Side-chain swaps in a minibinder against ubiquitin-related modifier 1

The target was the ubiquitin-related modifier 1 homolog of Ceratosolen solmsi marchali: MTECSDKLPLTIEFGGGVELLLYDKIKKHNISLPGDRIWTLGDLVLWLKNNMIKERCELFIQNDTVRPGILVLVNDADWELLGQTKYVLQPHDSVLFISTLHGG

The starting design was a helical minibinder of 77 residues: NNEREERSKENLKRIVYLLEEKRKAVKAGDLKRLLELHKEMVELIKKIVKEEDFDAAAIAIAVLEMIREGIRELEAQ

Co-folded model of the target and the binder:
């Protein structure tokens, strides 16, 4: 039995310039995490830092969480109302990170 | 372009309206209204970012944080 026979499929989307920090600079990603463990939003943020962020990670992550000023939506709901980093990801969740990196 | 400028003015008017409604809801202790305003602001931010109106987006995100603070304050009571 392979250790990843169950998967946690997610859609990850970036907007407002956050995508420019990524290796591929692509806004929308369909990913599959190993489903044999529980993943929180906090776990996802660290995974993104380690696997997709190419440079200037301080513009995305601060103090082991998303930088203040970045809006995080899970299925169109603000993570602030869902428990932030403690929210437990569900299969097919859509997570959107929005910032204005050029600063308004 | 005039259409973009008019859209931006409308966006700013919506942001100001939501800020005024937030102030009233906080004063009244109306958590349900604050949660509604929060949802409306999130939808507005998504629209503004899609329109690439980054100045309005920065203002809207700042107002959203003020709405979040109001929600946290009322929930702590």
């Amino acid at each position: 039995m392979t250790e990843c026979s169950d998967k946690l499929p997610l859609t990850i989307e970036f907007g407002g310039g956050v995508e420019l920090l990524l290796y591929d600079k692509i806004k929308k990603h369909n990913i599959s995490l190993p489903g044999d463990r529980i993943w929180t939003l906090g776990d996802l943020v660290l995974w993104l830092k380690n696997n997709m962020i190419k440079e200037r990670c301080e513009l995305f992550i601060q103090n082991d969480t998303v930088r203040p000023g970045i809006l995080v939506l899970v299925n169109d709901a603000d993570w602030e109302l869902l428990g932030q980093t403690k929210y437990v990801l569900q299969p097919h969740d859509s997570v959107l990170f929005i910032s204005t990196l050029h600063g308004g | 372009n005039n259409e973009r400028e008019e859209r931006s003015k409308e966006n700013l008017k919506r942001i100001v309206y939501l800020l005024e409604e937030k102030r009233k809801a906080v004063k009244a202790g109306d958590l349900k209204r604050l949660l509604e305003l929060h949802k409306e602001m999130v939808e507005l931010i998504k629209k503004i970012v899609k329109e690439e109106d980054f100045d309005a987006a920065a203002i809207a995100i700042a107002v959203l944080e003020m709405i979040r603070e109001g929600i946290r304050e009322l929930e702590a009571q």

The site on the target comprised the hydrophobic strand residues Leu71, Leu73, Leu96 and Ile98, a neighbouring stretch bearing Asp76, Asp78, Glu80 and Leu81, and loop residues including Gly16, Gly69 and Thr100. The binder faced it with its second and third helices. Each round altered the best design so far, the incumbent, and was judged against it. All structures were predicted and all outcomes came from comparing their computed interface scores, so nothing here was measured.

The first round made the swap D55S in a binder loop, where Asp55 had no stable contact with the target. The change was predicted to be neutral, and the starting design stayed. Ser55 found no partner either, so the lost charge probably mattered little.

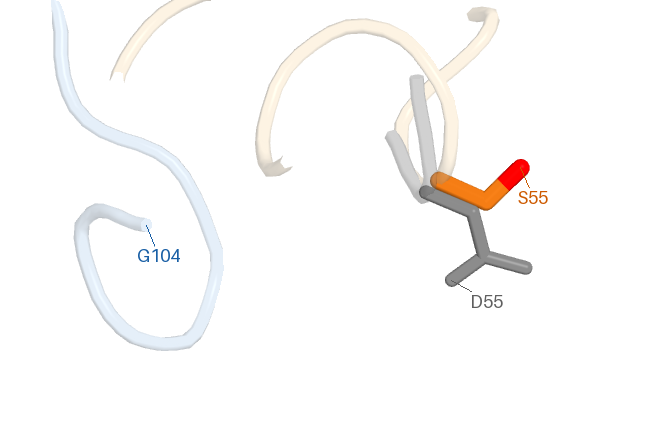
D55S near the target's Gly104, with the old side chain in gray, the new one in orange and target residues in blue. Dashes in these pictures mark polar contacts in a single prediction; the text follows the consensus of the predictions, so the two can differ.

Round two tested H38E on the second helix, where His38 hydrogen-bonded to the target's Asp78 and lay against that residue and Leu81. The variant was far inferior by the score and was discarded. It could not be placed on the target with confidence. A likely cause was that glutamate replaced a hydrogen-bond donor with a negative charge next to Asp78.

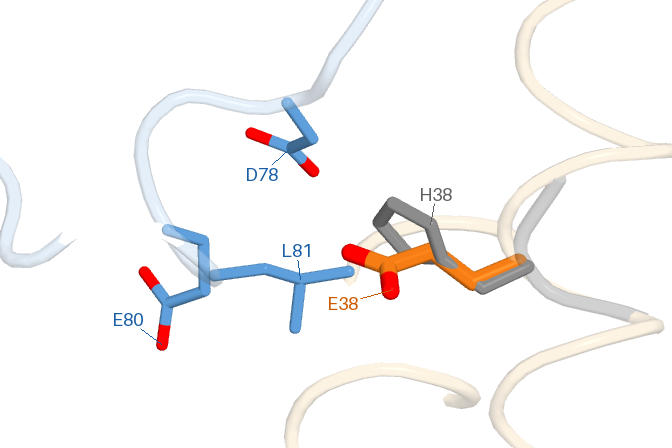
H38E laid onto the earlier pose, beside the target's Asp78, Glu80 and Leu81.

In round three, F54T replaced a loop phenylalanine that rested on the target's Gly16. The score hardly moved, and Phe54 was retained. Threonine only grazed the target's Thr100, which suggested that the aromatic contact had contributed little.

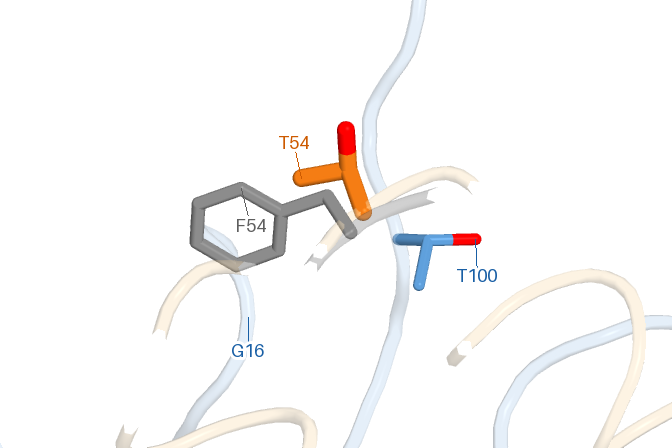
F54T with the target's Gly16 and Thr100.

Round four applied H38N to the histidine that met the target's Asp78 and Leu81. This swap was predicted to be strongly beneficial, and the variant became the incumbent. Asn38 made the same hydrogen bond and touched the same residues, so the contacts alone did not explain the gain. Its smaller, uncharged amide may have offered a donor to the carboxylate with a better fit.

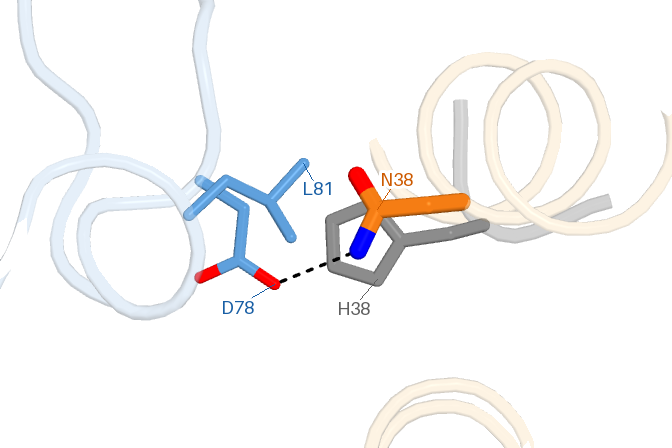
H38N with the target's Asp78 and Leu81.

The swap in round five was A58P, early in the third helix, where alanine brushed the target's Thr100. It scored level with the incumbent and was not kept. Pro58 lightly touched the target's Leu101 instead. Proline is often tolerated in a helix's first turn, where its missing backbone hydrogen is not needed.

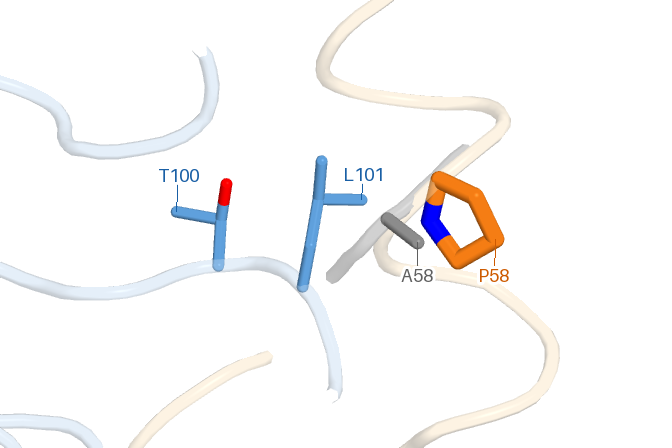
A58P with the target's Thr100 and Leu101.

Round six introduced L35Q on the second helix, at a leucine packed against the target's Leu81. The variant was inferior by the score and was dropped. Gln35 held no lasting contact, and the polar amide was presumably a poor substitute in a pairing of two hydrophobic side chains.

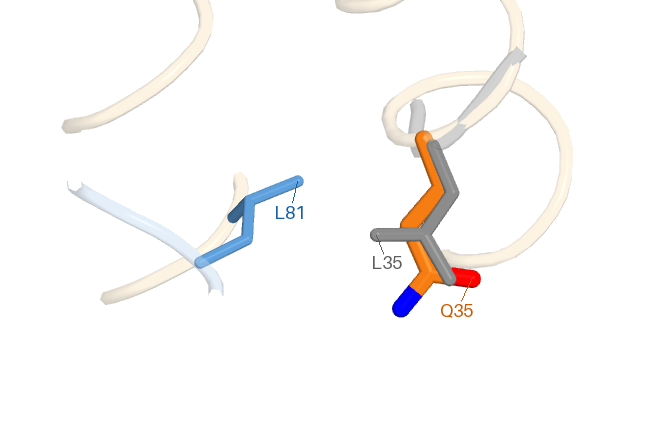
L35Q with the target's Leu81.

In round seven, R68M replaced a third-helix arginine that formed a salt bridge with the target's Asp78 and leaned on Glu80. The predicted effect was strongly deleterious, so Arg68 stayed. Methionine reached the target's Asp78, Glu80 and Leu81 but could not pair with a charge. Although the binder's Arg72 gained packing against Glu80, its Asn38 lost the hydrogen bond to Asp78, and both Asn38 and Leu35 lost touch with Leu81. The arginine therefore seemed to support the surrounding contacts as well as its own.

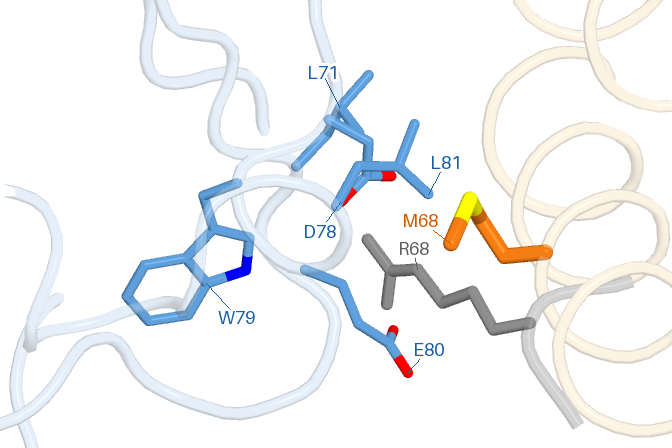
R68M with the target's Leu71, Asp78, Trp79, Glu80 and Leu81.

Round eight tried N38L, exchanging the asparagine that bonded to the target's Asp78 and touched Leu81. By the score this was inferior, and the incumbent stood. Leu38 lay against both residues but could donate no hydrogen bond, and the binder's Leu35 lost its contact with Leu81. Bulk similar to that of asparagine was apparently not enough without the polar group.

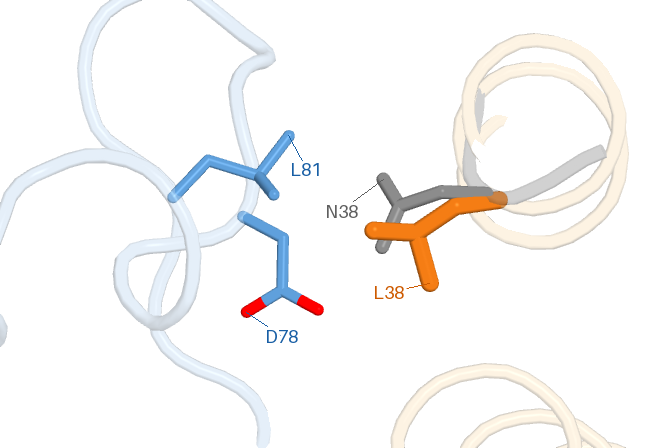
N38L with the target's Asp78 and Leu81.

Round nine made the swap I71M on the third helix, where the binder's Ile71 met the target's Leu81. It was predicted to be neutral and was not adopted. Methionine preserved the contact, suggesting that either hydrophobic shape would serve.

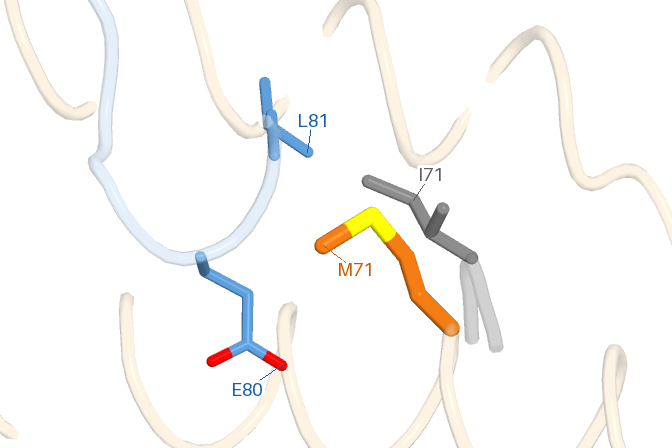
I71M with the target's Glu80 and Leu81.

Round ten combined two swaps, V42K/A58K. The binder's Val42 sat on the target's Leu73, while Ala58 skimmed Thr100. The pair was far inferior by the score and was rejected. No reliable bound arrangement emerged. Forcing a long, charged lysine against Leu73 was a plausible cause, but neither lysine was tested alone.

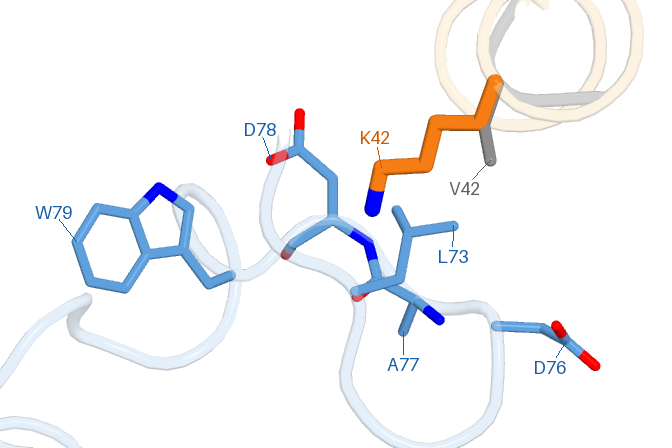
V42K laid onto the earlier pose, beside the target's Leu73, Asp76, Ala77, Asp78 and Trp79.

Round eleven changed the same residues, the valine on the target's Leu73 and the alanine near Thr100, with V42T/A58P. This variant was superior by the score, and both swaps entered the incumbent. Thr42 packed against the target's Leu71 as well as Leu73, while Pro58 had no consistent contact. The binder's Lys39 also gained a hydrogen bond to the backbone of the target's Asp76, and its Lys46 reached Ile98. Since A58P alone had been neutral, threonine was the likelier source of the gain, though the two may have acted together. It kept the branched shape of valine and added a hydroxyl, which may have suited the border between hydrophobic and acidic surfaces.

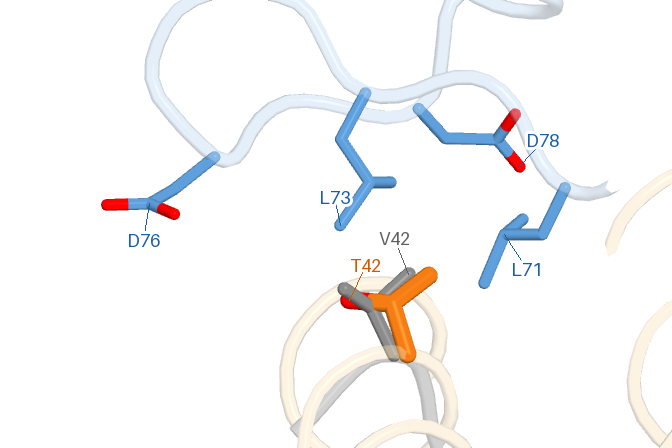
V42T with the target's Leu71, Leu73, Asp76 and Asp78.

In round twelve, V49L lengthened a second-helix valine that contacted the target's Ile98 and Thr100. The swap was predicted to be strongly deleterious and was abandoned. Leu49 retained only Ile98, while the binder's Thr42 lost the target's Leu71 and its Lys46 lost Ile98. The longer side chain may have propped the helix away from the strands.

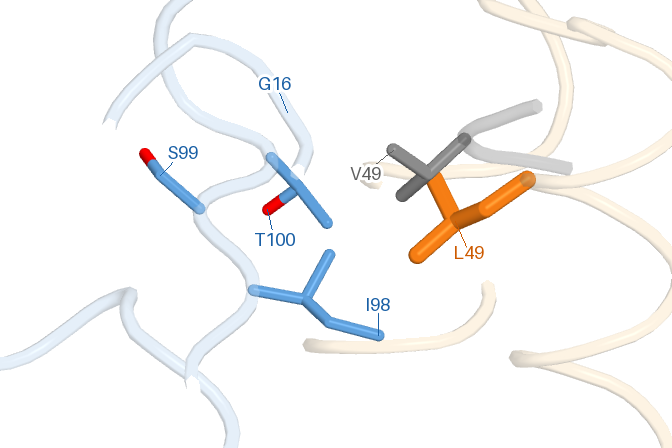
V49L with the target's Gly16, Ile98, Ser99 and Thr100.

Round thirteen paired T42V/R68Y, replacing the threonine on the target's Leu71 and Leu73 and the arginine that bridged to Asp78 and touched Glu80. The result was far inferior by the score, leaving the incumbent in place. The prediction gave no trustworthy placement of the binder. Valine had been accommodated in earlier designs, whereas removing the arginine had already been costly, so suspicion fell mainly on Tyr68, although its effect was not isolated.

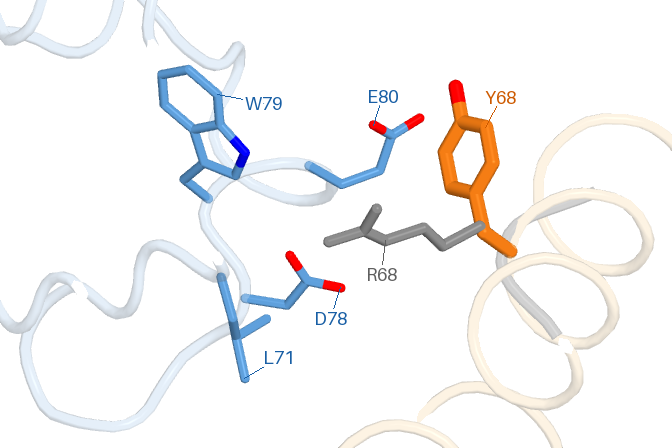
R68Y laid onto the earlier pose, beside the target's Leu71, Asp78, Trp79 and Glu80.

Round fourteen tested I61L on the third helix, where isoleucine rested against the target's Thr100. The change was predicted to be beneficial and was carried forward. Leu61 kept that contact and extended to the target's Gly69, and the binder's Thr42 now also touched Asp78. With its branch farther from the backbone, leucine probably fitted better over the surface left open by the glycine.

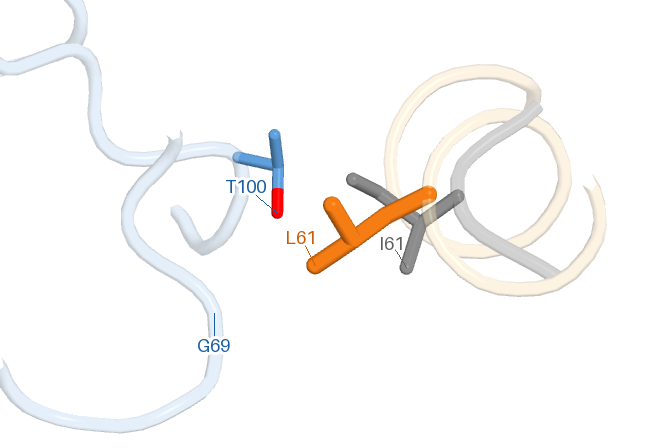
I61L with the target's Gly69 and Thr100.

Round fifteen introduced V49Y at the valine packed against the target's Ile98. The score placed it far below the incumbent, and valine was kept. Tyr49 touched the target's Gly15 in addition to Ile98, but the binder's Thr42, Lys46 and Ala57 lost their respective contacts with Leu71, Ile98 and Thr100. As with leucine, extra bulk here appeared to disturb packing elsewhere.

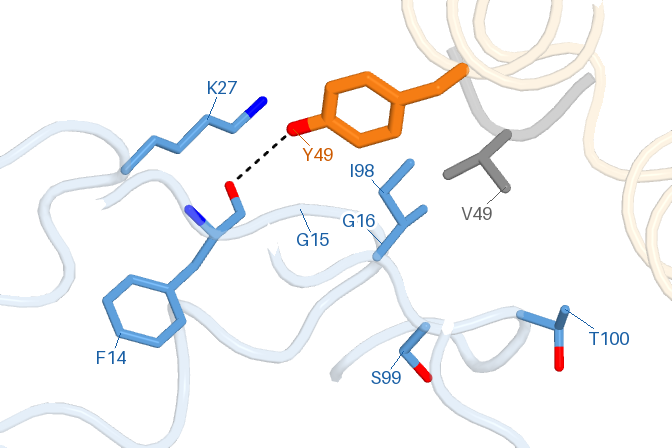
V49Y among target residues including Gly15, Gly16, Ile98 and Thr100.

In round sixteen, E43Q removed a second-helix negative charge that lay close to the target's Asp76. The predicted effect was neutral, and Glu43 remained. Gln43 made only glancing contact with the aspartate. Any repulsion had probably been weak, perhaps offset by the binder's nearby lysines.

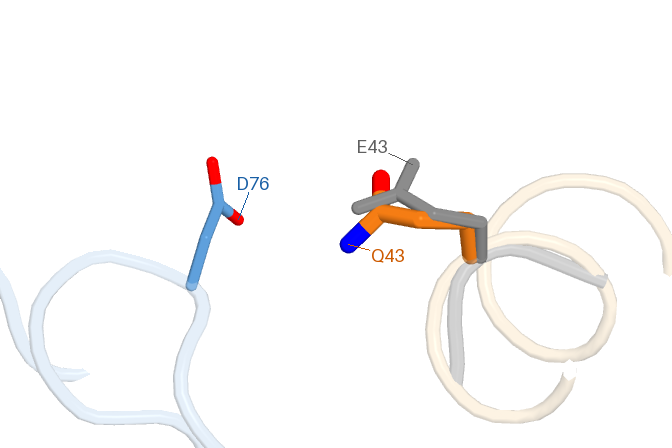
E43Q with the target's Asp76.

Round seventeen made the swap I15V on the first helix, at a residue with no persistent target contact. The variant was neither superior nor inferior by the score and was set aside. Val15 likewise stayed clear of the target, as expected for a conservative change away from the site.

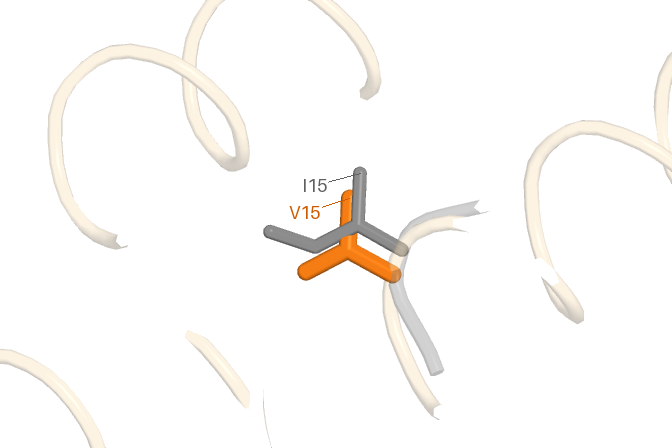
I15V, with no target residue near enough to be drawn.

Round eighteen tried K39H at the lysine that hydrogen-bonded to the backbone of the target's Asp76. It was predicted to be neutral, and the incumbent was unchanged. His39 scarcely reached the aspartate, implying that the lost bond had added little.

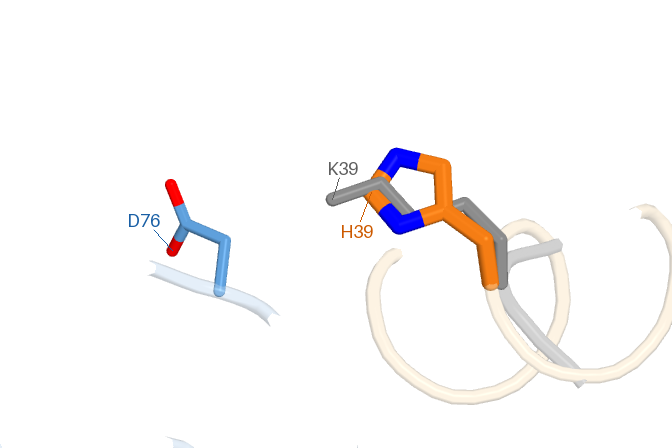
K39H with the target's Asp76.

The best design overall was that of round fourteen, carrying H38N/V42T/A58P/I61L. It was far superior to the starting design by the score, and its interface was predicted with confidence.

Its sequence was: NNEREERSKENLKRIVYLLEEKRKAVKAGDLKRLLELNKEMTELIKKIVKEEDFDAAPIALAVLEMIREGIRELEAQ

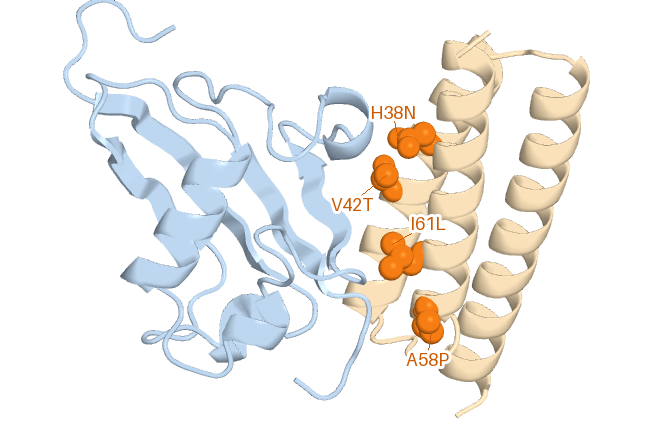
The final complex, with the target in pale blue, the binder in pale orange and the side chains that differ from the start as orange spheres.

Taken together, the predictions favored a binder that met the target's Asp78 with a small neutral hydrogen-bond donor, asparagine, at position 38 and a salt-bridging arginine at position 68. Beside these, they favored hydrophobic cover for the target's Leu81, from leucine at binder position 35 and isoleucine or methionine at 71. Over the target's strands they preferred compact, branched side chains: threonine at 42, as tested with Pro58, against Leu71 and Leu73, and valine at 49 against Ile98. Leucine at 61 suited the target's Gly69 and Thr100. The binder's Ile45 on Leu71, and its salt bridges from Lys46 to Asp76 and Arg72 to Glu80, completed the modelled interface but were never varied.

The predictions disfavored an acidic or purely hydrophobic residue at binder position 38, loss of the positive charge at 68, glutamine at 35, larger side chains at 49, and lysines placed together at 42 and 58. They were indifferent to the single swaps tried at 15, 39, 43, 54, 55 and 58.